# Editing a minibinder against a truncated hemoglobin

The starting design is a 93-residue minibinder that rests its first and fourth helices against a largely helical face of its target, a group 1 truncated hemoglobin from Burkholderiales. Every structure and outcome here is predicted, and none rests on a binding measurement.

Target: MKLQSLPLARHLGGVALTCALAFPALAHAQMTSGQTLYEQLGGKPAITKVVHDMIVNVAADNRINHFFAKTNIPHLQMELVNQVCEGTGGPCKYTGLNMRQAHKGMNLSTADFNALVEDLQKSMDSNHVPLGLQNQLLAILAPMEPHVVHQ

Starting design: ESENQRFIRFQYRRFLEHFGTSEPIKKLTKKFFKDLLKAFNDGNFEEAEKLFKDFAKKIKKVKGGDNDKSNFSDVESLFPFFRKFFKAKKKKQ

Folding the sequences together gives this model.
């Protein structure tokens, strides 16, 4: 036998209605927040690969590699990964110096900054990052040019 | 060659790698970057923004329409980067 499906407790109105409205609103907000750029890039593993390959490109770039001759490369990679991760909405925290402080005394020219951008773009191209995601990342980095050049 | 010209030439070659090297694509892309460099050198950022929008529409038609829309709309998203980049250089001289 079954059945007694007891379909009758329906008049518990106010509180149940309030919870129902709150629950769909929270679910809707989570669904409509969309993916962060961090998630769209493929998270920390993908960002780490792009940053690593950028550093390889920089090391091979005679225009700028002299700025990094005494640099702790594993530490630089970790800091750049954290910076990109945080800047793209990821869970990481950049705890190093801000870009001005980190580049103080390097005396980078505009041409040197352009070379860094090109080496990043080469890395994103070789890692098959969709052009639109590349451009969103570059738009986050563009405000940094005044803080890096002329230091 | 000026640094602006060199950087634009690098970006031109990147765009050909993304959109292809057929003659219609090369001609469209070459004109776009030539006009873009002039607009930025003249400080005409309204014209530069228009050039990005026009290029996005034209390259979309040449590449075969709406099925590739994400690439074409994302060309326009590069304008804020180029604007800030060239604006900072012009302020210096």
């Amino acid at each position: 036998m079954k059945l007694q499906s007891l379909p009758l407790a329906r008049h518990l109105g106010g509180v149940a209605l309030t919870c129902a409205l709150a629950f769909p609103a929270l679910a809707h907000a989570q669904m409509t927040s969309g993916q962060t750029l961090y998630e769209q890039l493929g998270g920390k593993p993908a960002i780490t690969k792009v940053v690593h390959d950028m550093i390889v490109n920089v090391a091979a770039d005679n225009r700028i590699n002299h700025f990094f001759a005494k640099t702790n490369i594993p530490h630089l990679q970790m800091e750049l990964v954290n910076q990109v991760c945080e800047g793209t909405g990821g869970p990481c925290k950049y705890t190093g110096l801000n870009m001005r402080q980190a580049h103080k005394g390097m005396n980078l020219s505009t041409a040197d900054f352009n070379a860094l951008v090109e080496d990043l773009q080469k890395s994103m191209d070789s890692n098959h990052v969709p052009l639109g995601l590349q451009n969103q990342l570059l738009a986050i980095l563009a405000p940094m040019e005044p803080h890096v050049v002329h230091q | 060659e000026s640094e602006n010209q060199r950087f634009i030439r690098f970006q031109y070659r990147r765009f050909l790698e993304h959109f292809g090297t057929s003659e219609p694509i090369k001609k469209l892309t070459k004109k776009f970057f030539k006009d873009l460099l002039k607009a930025f050198n003249d400080g005409n950022f309204e014209e530069a923004e228009k050039l990005f929008k026009d290029f996005a529409k034209k390259i979309k038609k040449v590449k075969g329409g709406d099925n590739d829309k994400s690439n074409f709309s994302d060309v326009e998203s590069l304008f804020p980067f180029f604007r800030k980049f060239f604006k900072a250089k012009k302020k210096k001289q």

On binder helix 1, Phe7 and Phe10 lie against target Glu118 and its neighbours, while Arg6 and Arg14 form salt bridges with target Glu118 and Asp125, respectively. Helix 4 sets Phe81 and Phe85 against nonpolar surface. Each round edits the working design, the best binder so far.

## Round 1: p.Phe81Ile

Binder Phe81 covers target Val117, Leu138 and Ala142. Can isoleucine do the same job?

Result: The edit is predicted to be deleterious and is dropped. Ile81 touches target Asn135 and Leu138, and binder Glu3 and Phe7 lose contact with target Asn114. The shorter side chain probably cannot span the patch.

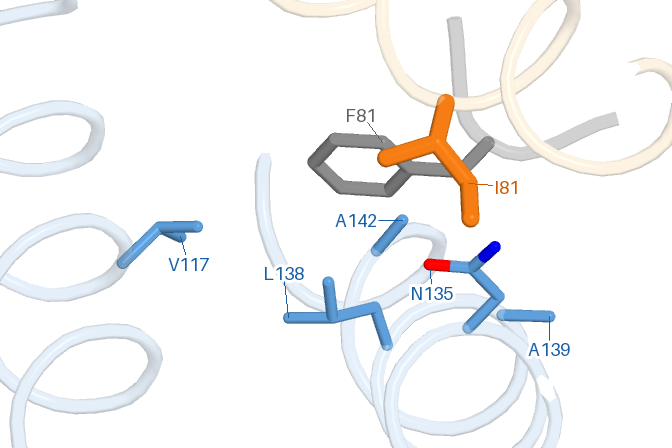
p.Phe81Ile near target Val117, Leu138 and Ala142, with the old side chain gray, the new one orange and target residues blue. The close-ups each come from a single predicted structure, whose polar contacts are dashed; some don't hold up in repeat predictions, and the text doesn't count them.

## Round 2: p.Arg6His, p.Asp74Leu, p.Phe81Glu, p.Lys84Ala

Arg6 pairs with target Glu118, Asp74 meets target Gly132 and Asn135, and both Phe81 and Lys84 touch target Ala142. What happens when all four change?

Result: Far inferior by the score, the variant is discarded. It has no reliable placement. Glutamate on a nonpolar patch is a plausible culprit, but the edits cannot be separated.

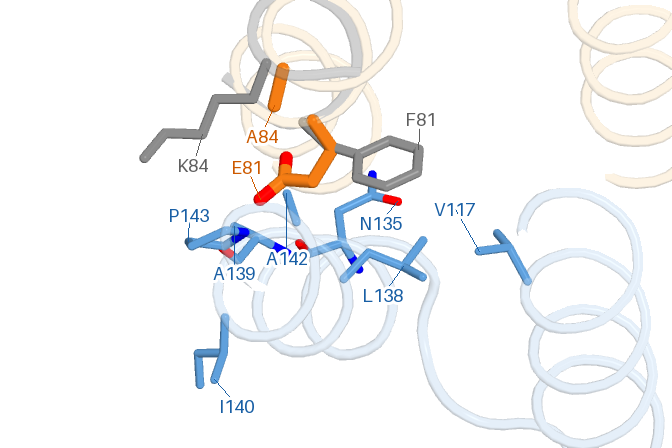
p.Phe81Glu and p.Lys84Ala, overlaid on the earlier pose, near target Val117, Leu138 and Ala142.

## Round 3: p.Gln11Thr

Gln11, on helix 1, hydrogen-bonds to target Gln121. Will another polar residue serve?

Result: Threonine is predicted to be strongly deleterious, so glutamine stays. The binding pose becomes uncertain, perhaps because threonine is too short to reach the same partner.

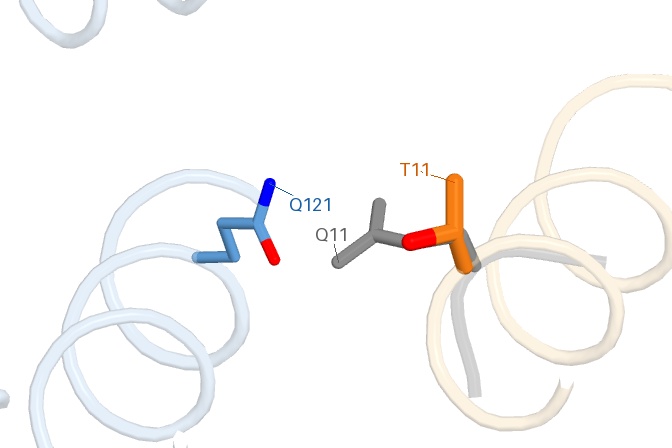
p.Gln11Thr, overlaid on the earlier pose, beside target Gln121.

## Round 4: p.Arg14Thr

Besides bridging to target Asp125, Arg14 lies against target Gln121 and hydrogen-bonds to target Gln134. How does threonine fare here?

Result: This variant is far inferior by the score and is set aside. It cannot be placed with confidence. A short, uncharged residue presumably cannot tie these partners together.

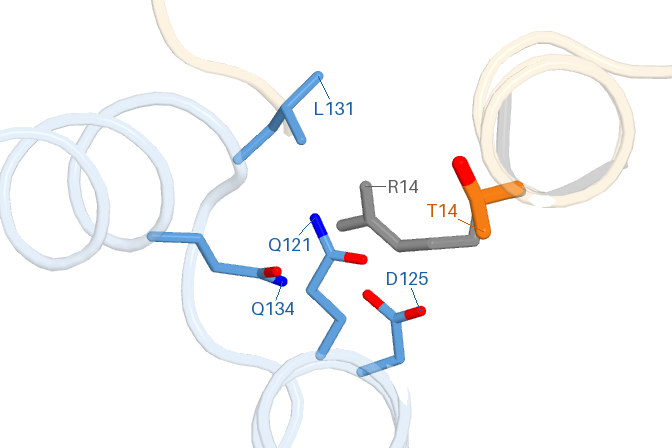
p.Arg14Thr, overlaid on the earlier pose, near target Gln121, Asp125 and Gln134.

## Round 5: p.Phe85Lys

Phe85, on helix 4, rests against target Phe113. What comes of trading its ring for a positive charge?

Result: The trade is predicted to be beneficial and enters the working design. Lys85 hydrogen-bonds to target Asn114 and forms a salt bridge with target Glu145. Its amine apparently exploits polar neighbours that the ring leaves unused.

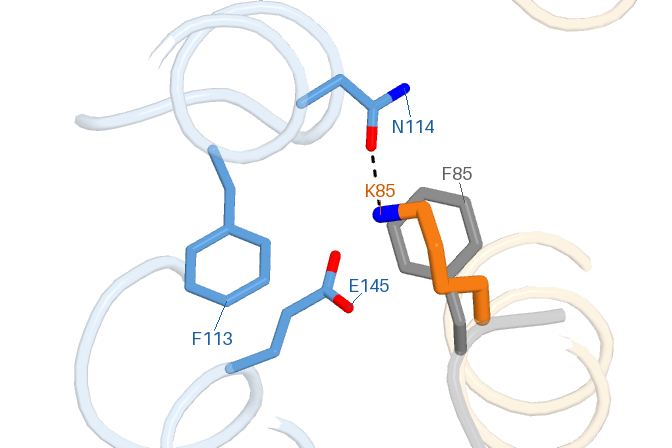
p.Phe85Lys among target Phe113, Asn114 and Glu145.

## Round 6: p.Phe72Asp, p.Leu78Asn, p.Phe81Leu, p.Ala88Asp

Leu78 touches target Asn135 and Phe81 covers its nonpolar patch, while Phe72 and Ala88 have no lasting target contact. How does a more polar helix 4 perform?

Result: By the score it is far inferior, and no edit is kept. No dependable pose emerges. Lost nonpolar bulk could disturb either the interface or the binder's fold.

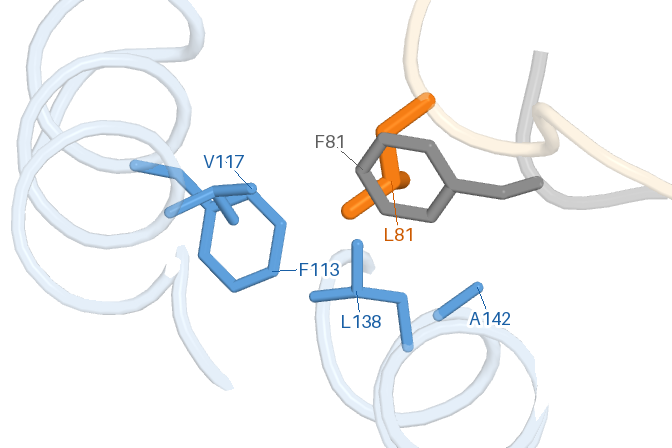
p.Phe81Leu near target Phe113, Val117, Leu138 and Ala142.

## Round 7: p.Lys92Met

In the working design, Lys92 hydrogen-bonds to target His150 from the end of helix 4. What does uncharged methionine do there?

Result: Methionine is superior by the score and is carried forward. It only grazes target His150, so the contacts do not explain the gain.

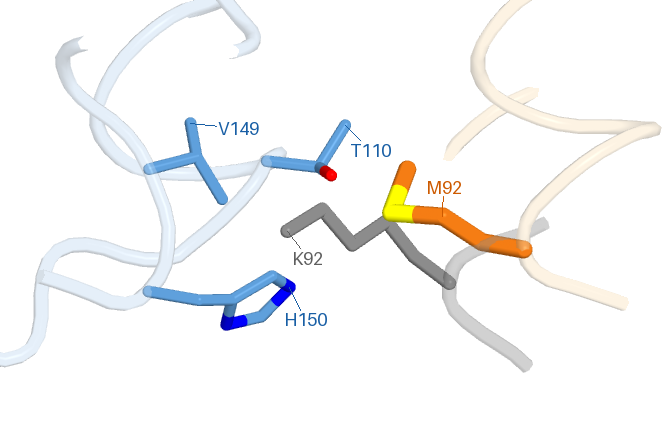
p.Lys92Met near target Thr110, Val149 and His150.

## Round 8: p.Glu3Pro, p.Asn4Pro, p.Pro80Leu, p.Arg83Lys

Glu3 touches target Ala111 and hydrogen-bonds to target Asn114; the other three lack consistent target contacts. What follows when helix 1 gains two prolines, while helix 4 loses one and swaps a basic residue?

Result: The set is predicted to be beneficial, and all four edits are adopted. Pro3 still meets target Ala111, Leu80 reaches target Ala139, and Pro4 and Lys83 remain without steady partners. Binder Arg6, Phe10 and Lys84 gain packing against target Arg63, Gln121 and Ala139, respectively, while Asp74 loses its packing against target Gly132.

Proline generally suits the start of a helix better than its middle, where it interrupts backbone hydrogen bonds. That may contribute, although no single edit can take the credit.

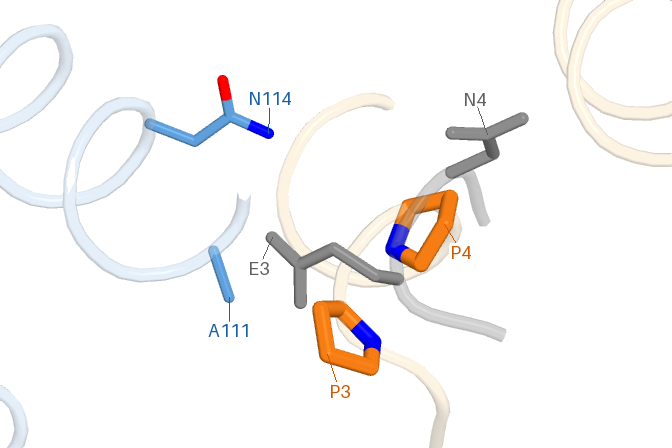
p.Glu3Pro and p.Asn4Pro near target Ala111 and Asn114.

## Round 9: p.Arg6Lys, p.Phe7Met, p.Ser77Asp, p.Phe81Leu

Arg6 lies against target Arg63, and Phe7 against target Asn114, Val117 and Glu118. Ser77 hydrogen-bonds to target Asn135, and Phe81 covers target Leu138 and Ala142. How do these mostly conservative swaps add up?

Result: Together they are predicted to be strongly deleterious and are rejected. The binder's position is unresolved. Losing two aromatic rings may matter, as may the added charge.

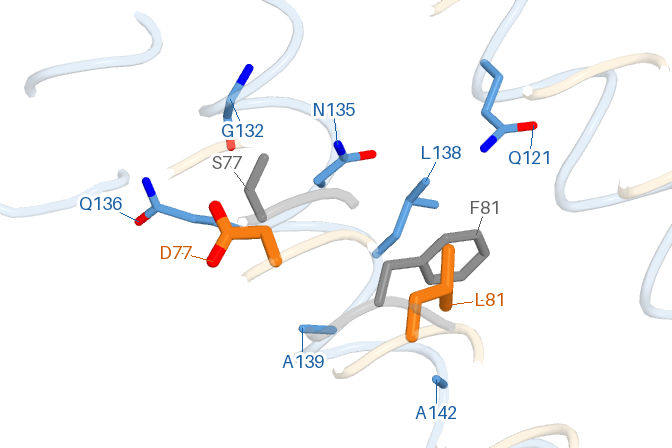
p.Phe81Leu and p.Ser77Asp near target Gly132, Asn135, Leu138 and Ala142.

## Round 10: p.Ala48Leu

Ala48, on binder helix 3, makes no regular contact with the target. Does a larger side chain matter there?

Result: Leucine is superior by the score and joins the working design. It too has no steady target contact, though binder Ser77 now touches target Gly132. Better packing within the binder is possible, but the contacts leave the cause open.

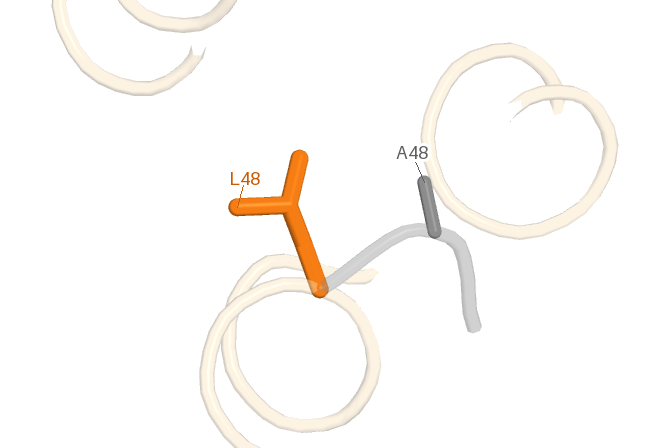
p.Ala48Leu, with no target residue close enough to draw.

## Round 11: p.Glu76Ala

Glu76 sits on helix 4 without a persistent partner on the target. What is the effect of trimming it to alanine?

Result: The effect is predicted to be strongly deleterious, and Glu76 remains. Ala76 also lacks a partner, yet the binder takes a different pose. Direct contacts offer no explanation.

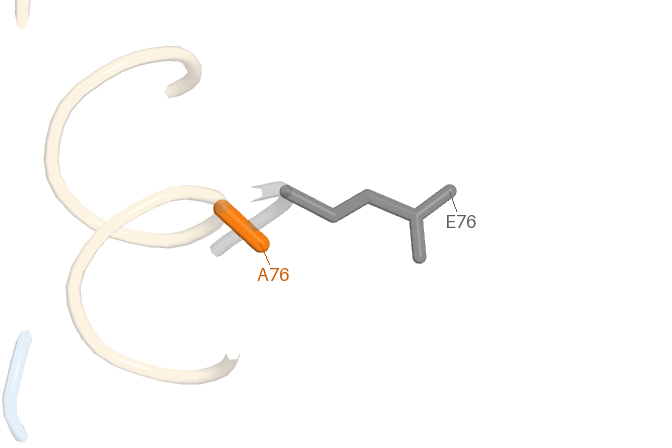
p.Glu76Ala, with the old binder overlaid on the new pose and no target residue close enough to draw.

## Round 12: p.Pro3Asp, p.Phe81Leu, p.Lys84Ala, p.Lys85Leu

Pro3 meets target Ala111, and Phe81 target Leu138 and Ala142. Lys84 lies along target Phe23, Ala139 and Pro143, while Lys85 bonds to target Asn114 and Glu145. Where does replacing all four lead?

Result: The variant is inferior by the score, and the working design stands. Asp3 adds a hydrogen bond to target Asn114, Leu81 exchanges target Ala142 for Asn135, and Ala84 keeps only target Ala139. Leu85 and Met92 touch target Phe113, while binder Arg6, Asp74 and Leu78 lose contacts. The gains seemingly do not repay the lost salt bridge and packing.

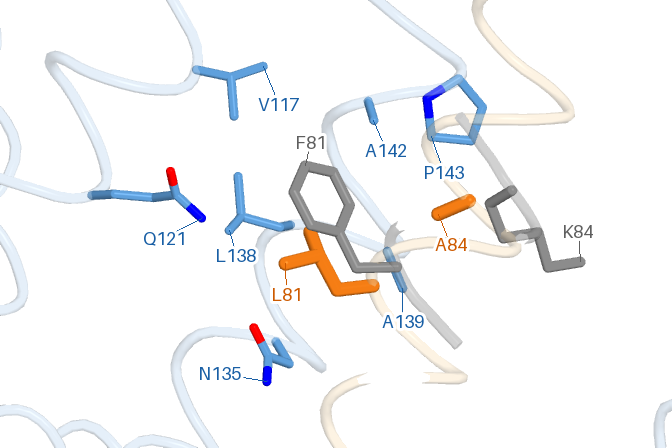
p.Phe81Leu and p.Lys84Ala near target Asn135, Leu138, Ala139, Ala142 and Pro143.

## Round 13: p.Met92Arg

Met92 now nestles against target Glu145, Pro146 and Val149. Does arginine suit this partly acidic, partly nonpolar site?

Result: Arginine is far inferior by the score, so methionine is retained. Arg92 hydrogen-bonds to target Thr110 in place of those contacts. With lysine also ranking below methionine, the position appears to prefer an uncharged chain.

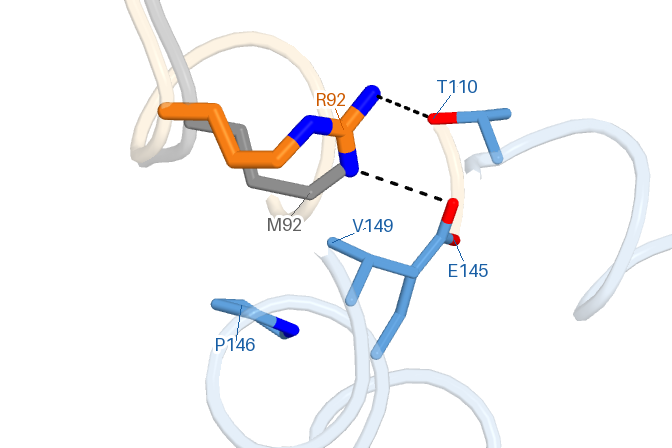
p.Met92Arg near target Thr110, Glu145, Pro146 and Val149.

## Round 14: p.Arg6Tyr

Arg6 bridges to target Glu118 but also presses against the like-charged target Arg63. Tyrosine removes both the attraction and the repulsion, so which way does the balance tip?

Result: The edit is predicted to be strongly deleterious and is not kept. No trustworthy pose is found, suggesting that the salt bridge outweighs the repulsion, or that the ring fits poorly.

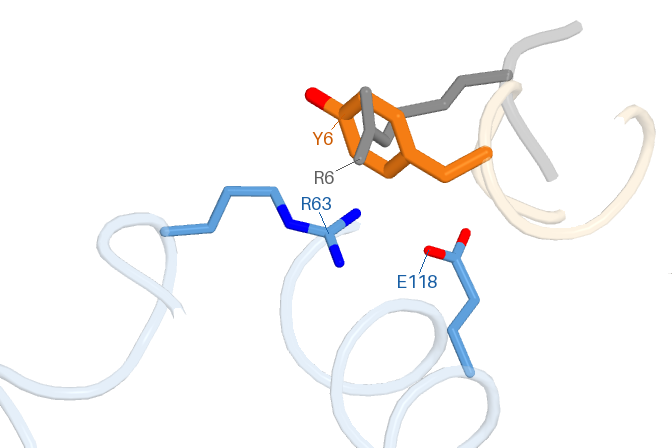
p.Arg6Tyr, overlaid on the earlier pose, near target Arg63 and Glu118.

## Round 15: p.Leu80Ile

Leu80 now leans on target Phe23. How does its isomer compare?

Result: Isoleucine is inferior by the score, and leucine stays. Ile80 merely brushes target Ala139, Arg6 loses its bridge to target Glu118, and Ser77 leaves target Gly132. Branching nearer the backbone may suit both the helix and the reach to target Phe23 less well.

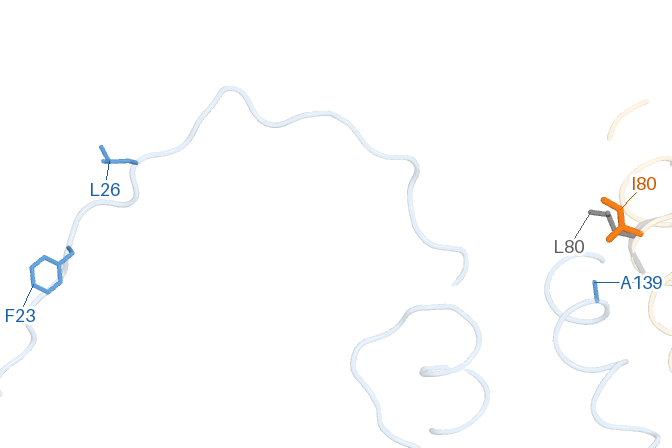
p.Leu80Ile near target Phe23, Leu26 and Ala139.

## Round 16: p.Lys83Arg

Lys83, on helix 4, has no stable contact with the target. What does restoring the original arginine do?

Result: The reversal is predicted to be deleterious, so lysine is kept. Arg83 has no stable contact either. This isolates a preference for lysine in the working design, though the contacts do not account for it.

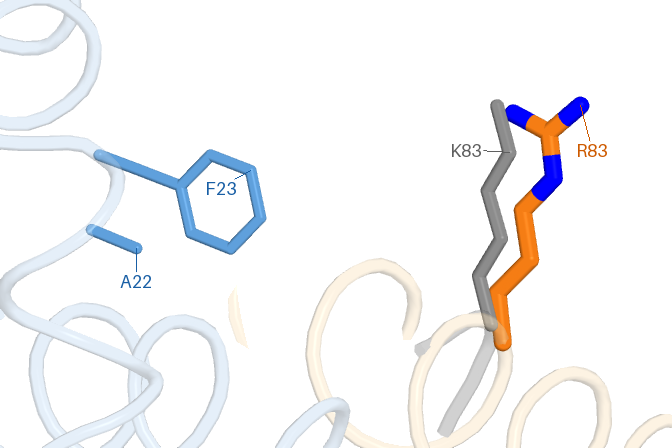
p.Lys83Arg near target Ala22 and Phe23.

## The resulting design

The overall best is the design from round 10, carrying p.Glu3Pro, p.Asn4Pro, p.Ala48Leu, p.Pro80Leu, p.Arg83Lys, p.Phe85Lys and p.Lys92Met. It is far superior to the start by the score, and its interface is predicted with confidence.

Final design: ESPPQRFIRFQYRRFLEHFGTSEPIKKLTKKFFKDLLKAFNDGNFEELEKLFKDFAKKIKKVKGGDNDKSNFSDVESLFLFFKKKFKAKKKMQ

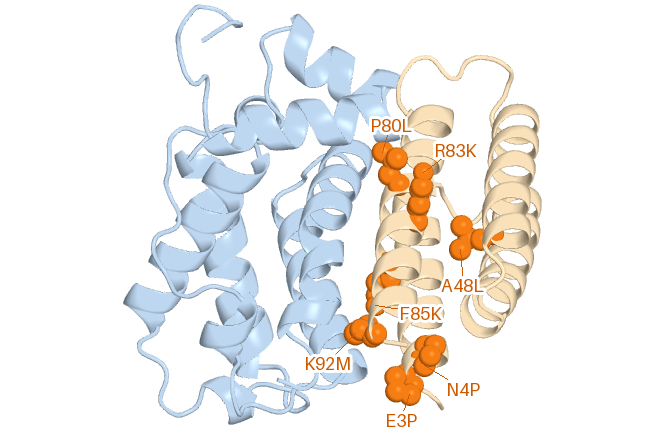
The final complex, with the target pale blue, the binder pale orange and side chains that differ from the start as orange spheres.

## What does this target want?

On binder helix 1, the predictions favor long polar side chains: Arg6 facing target Glu118, Gln11 facing target Gln121, and Arg14 facing target Asp125. Binder Phe7 and Phe10 supply packing alongside them, although neither is tested alone.

On helix 4, they favor leucine at 80 against target Phe23, phenylalanine at 81 over target Leu138 and Ala142, lysine at 85 for target Asn114 and Glu145, and methionine at 92 beside target Pro146 and Val149. Binder Leu48, Glu76 and Lys83 are preferred to the alternatives tried, even without steady target contacts.

The predictions argue against shortening binder residues 11, 14 or 81, swapping Arg6 for tyrosine, putting isoleucine at 80, or placing a positive charge at 92.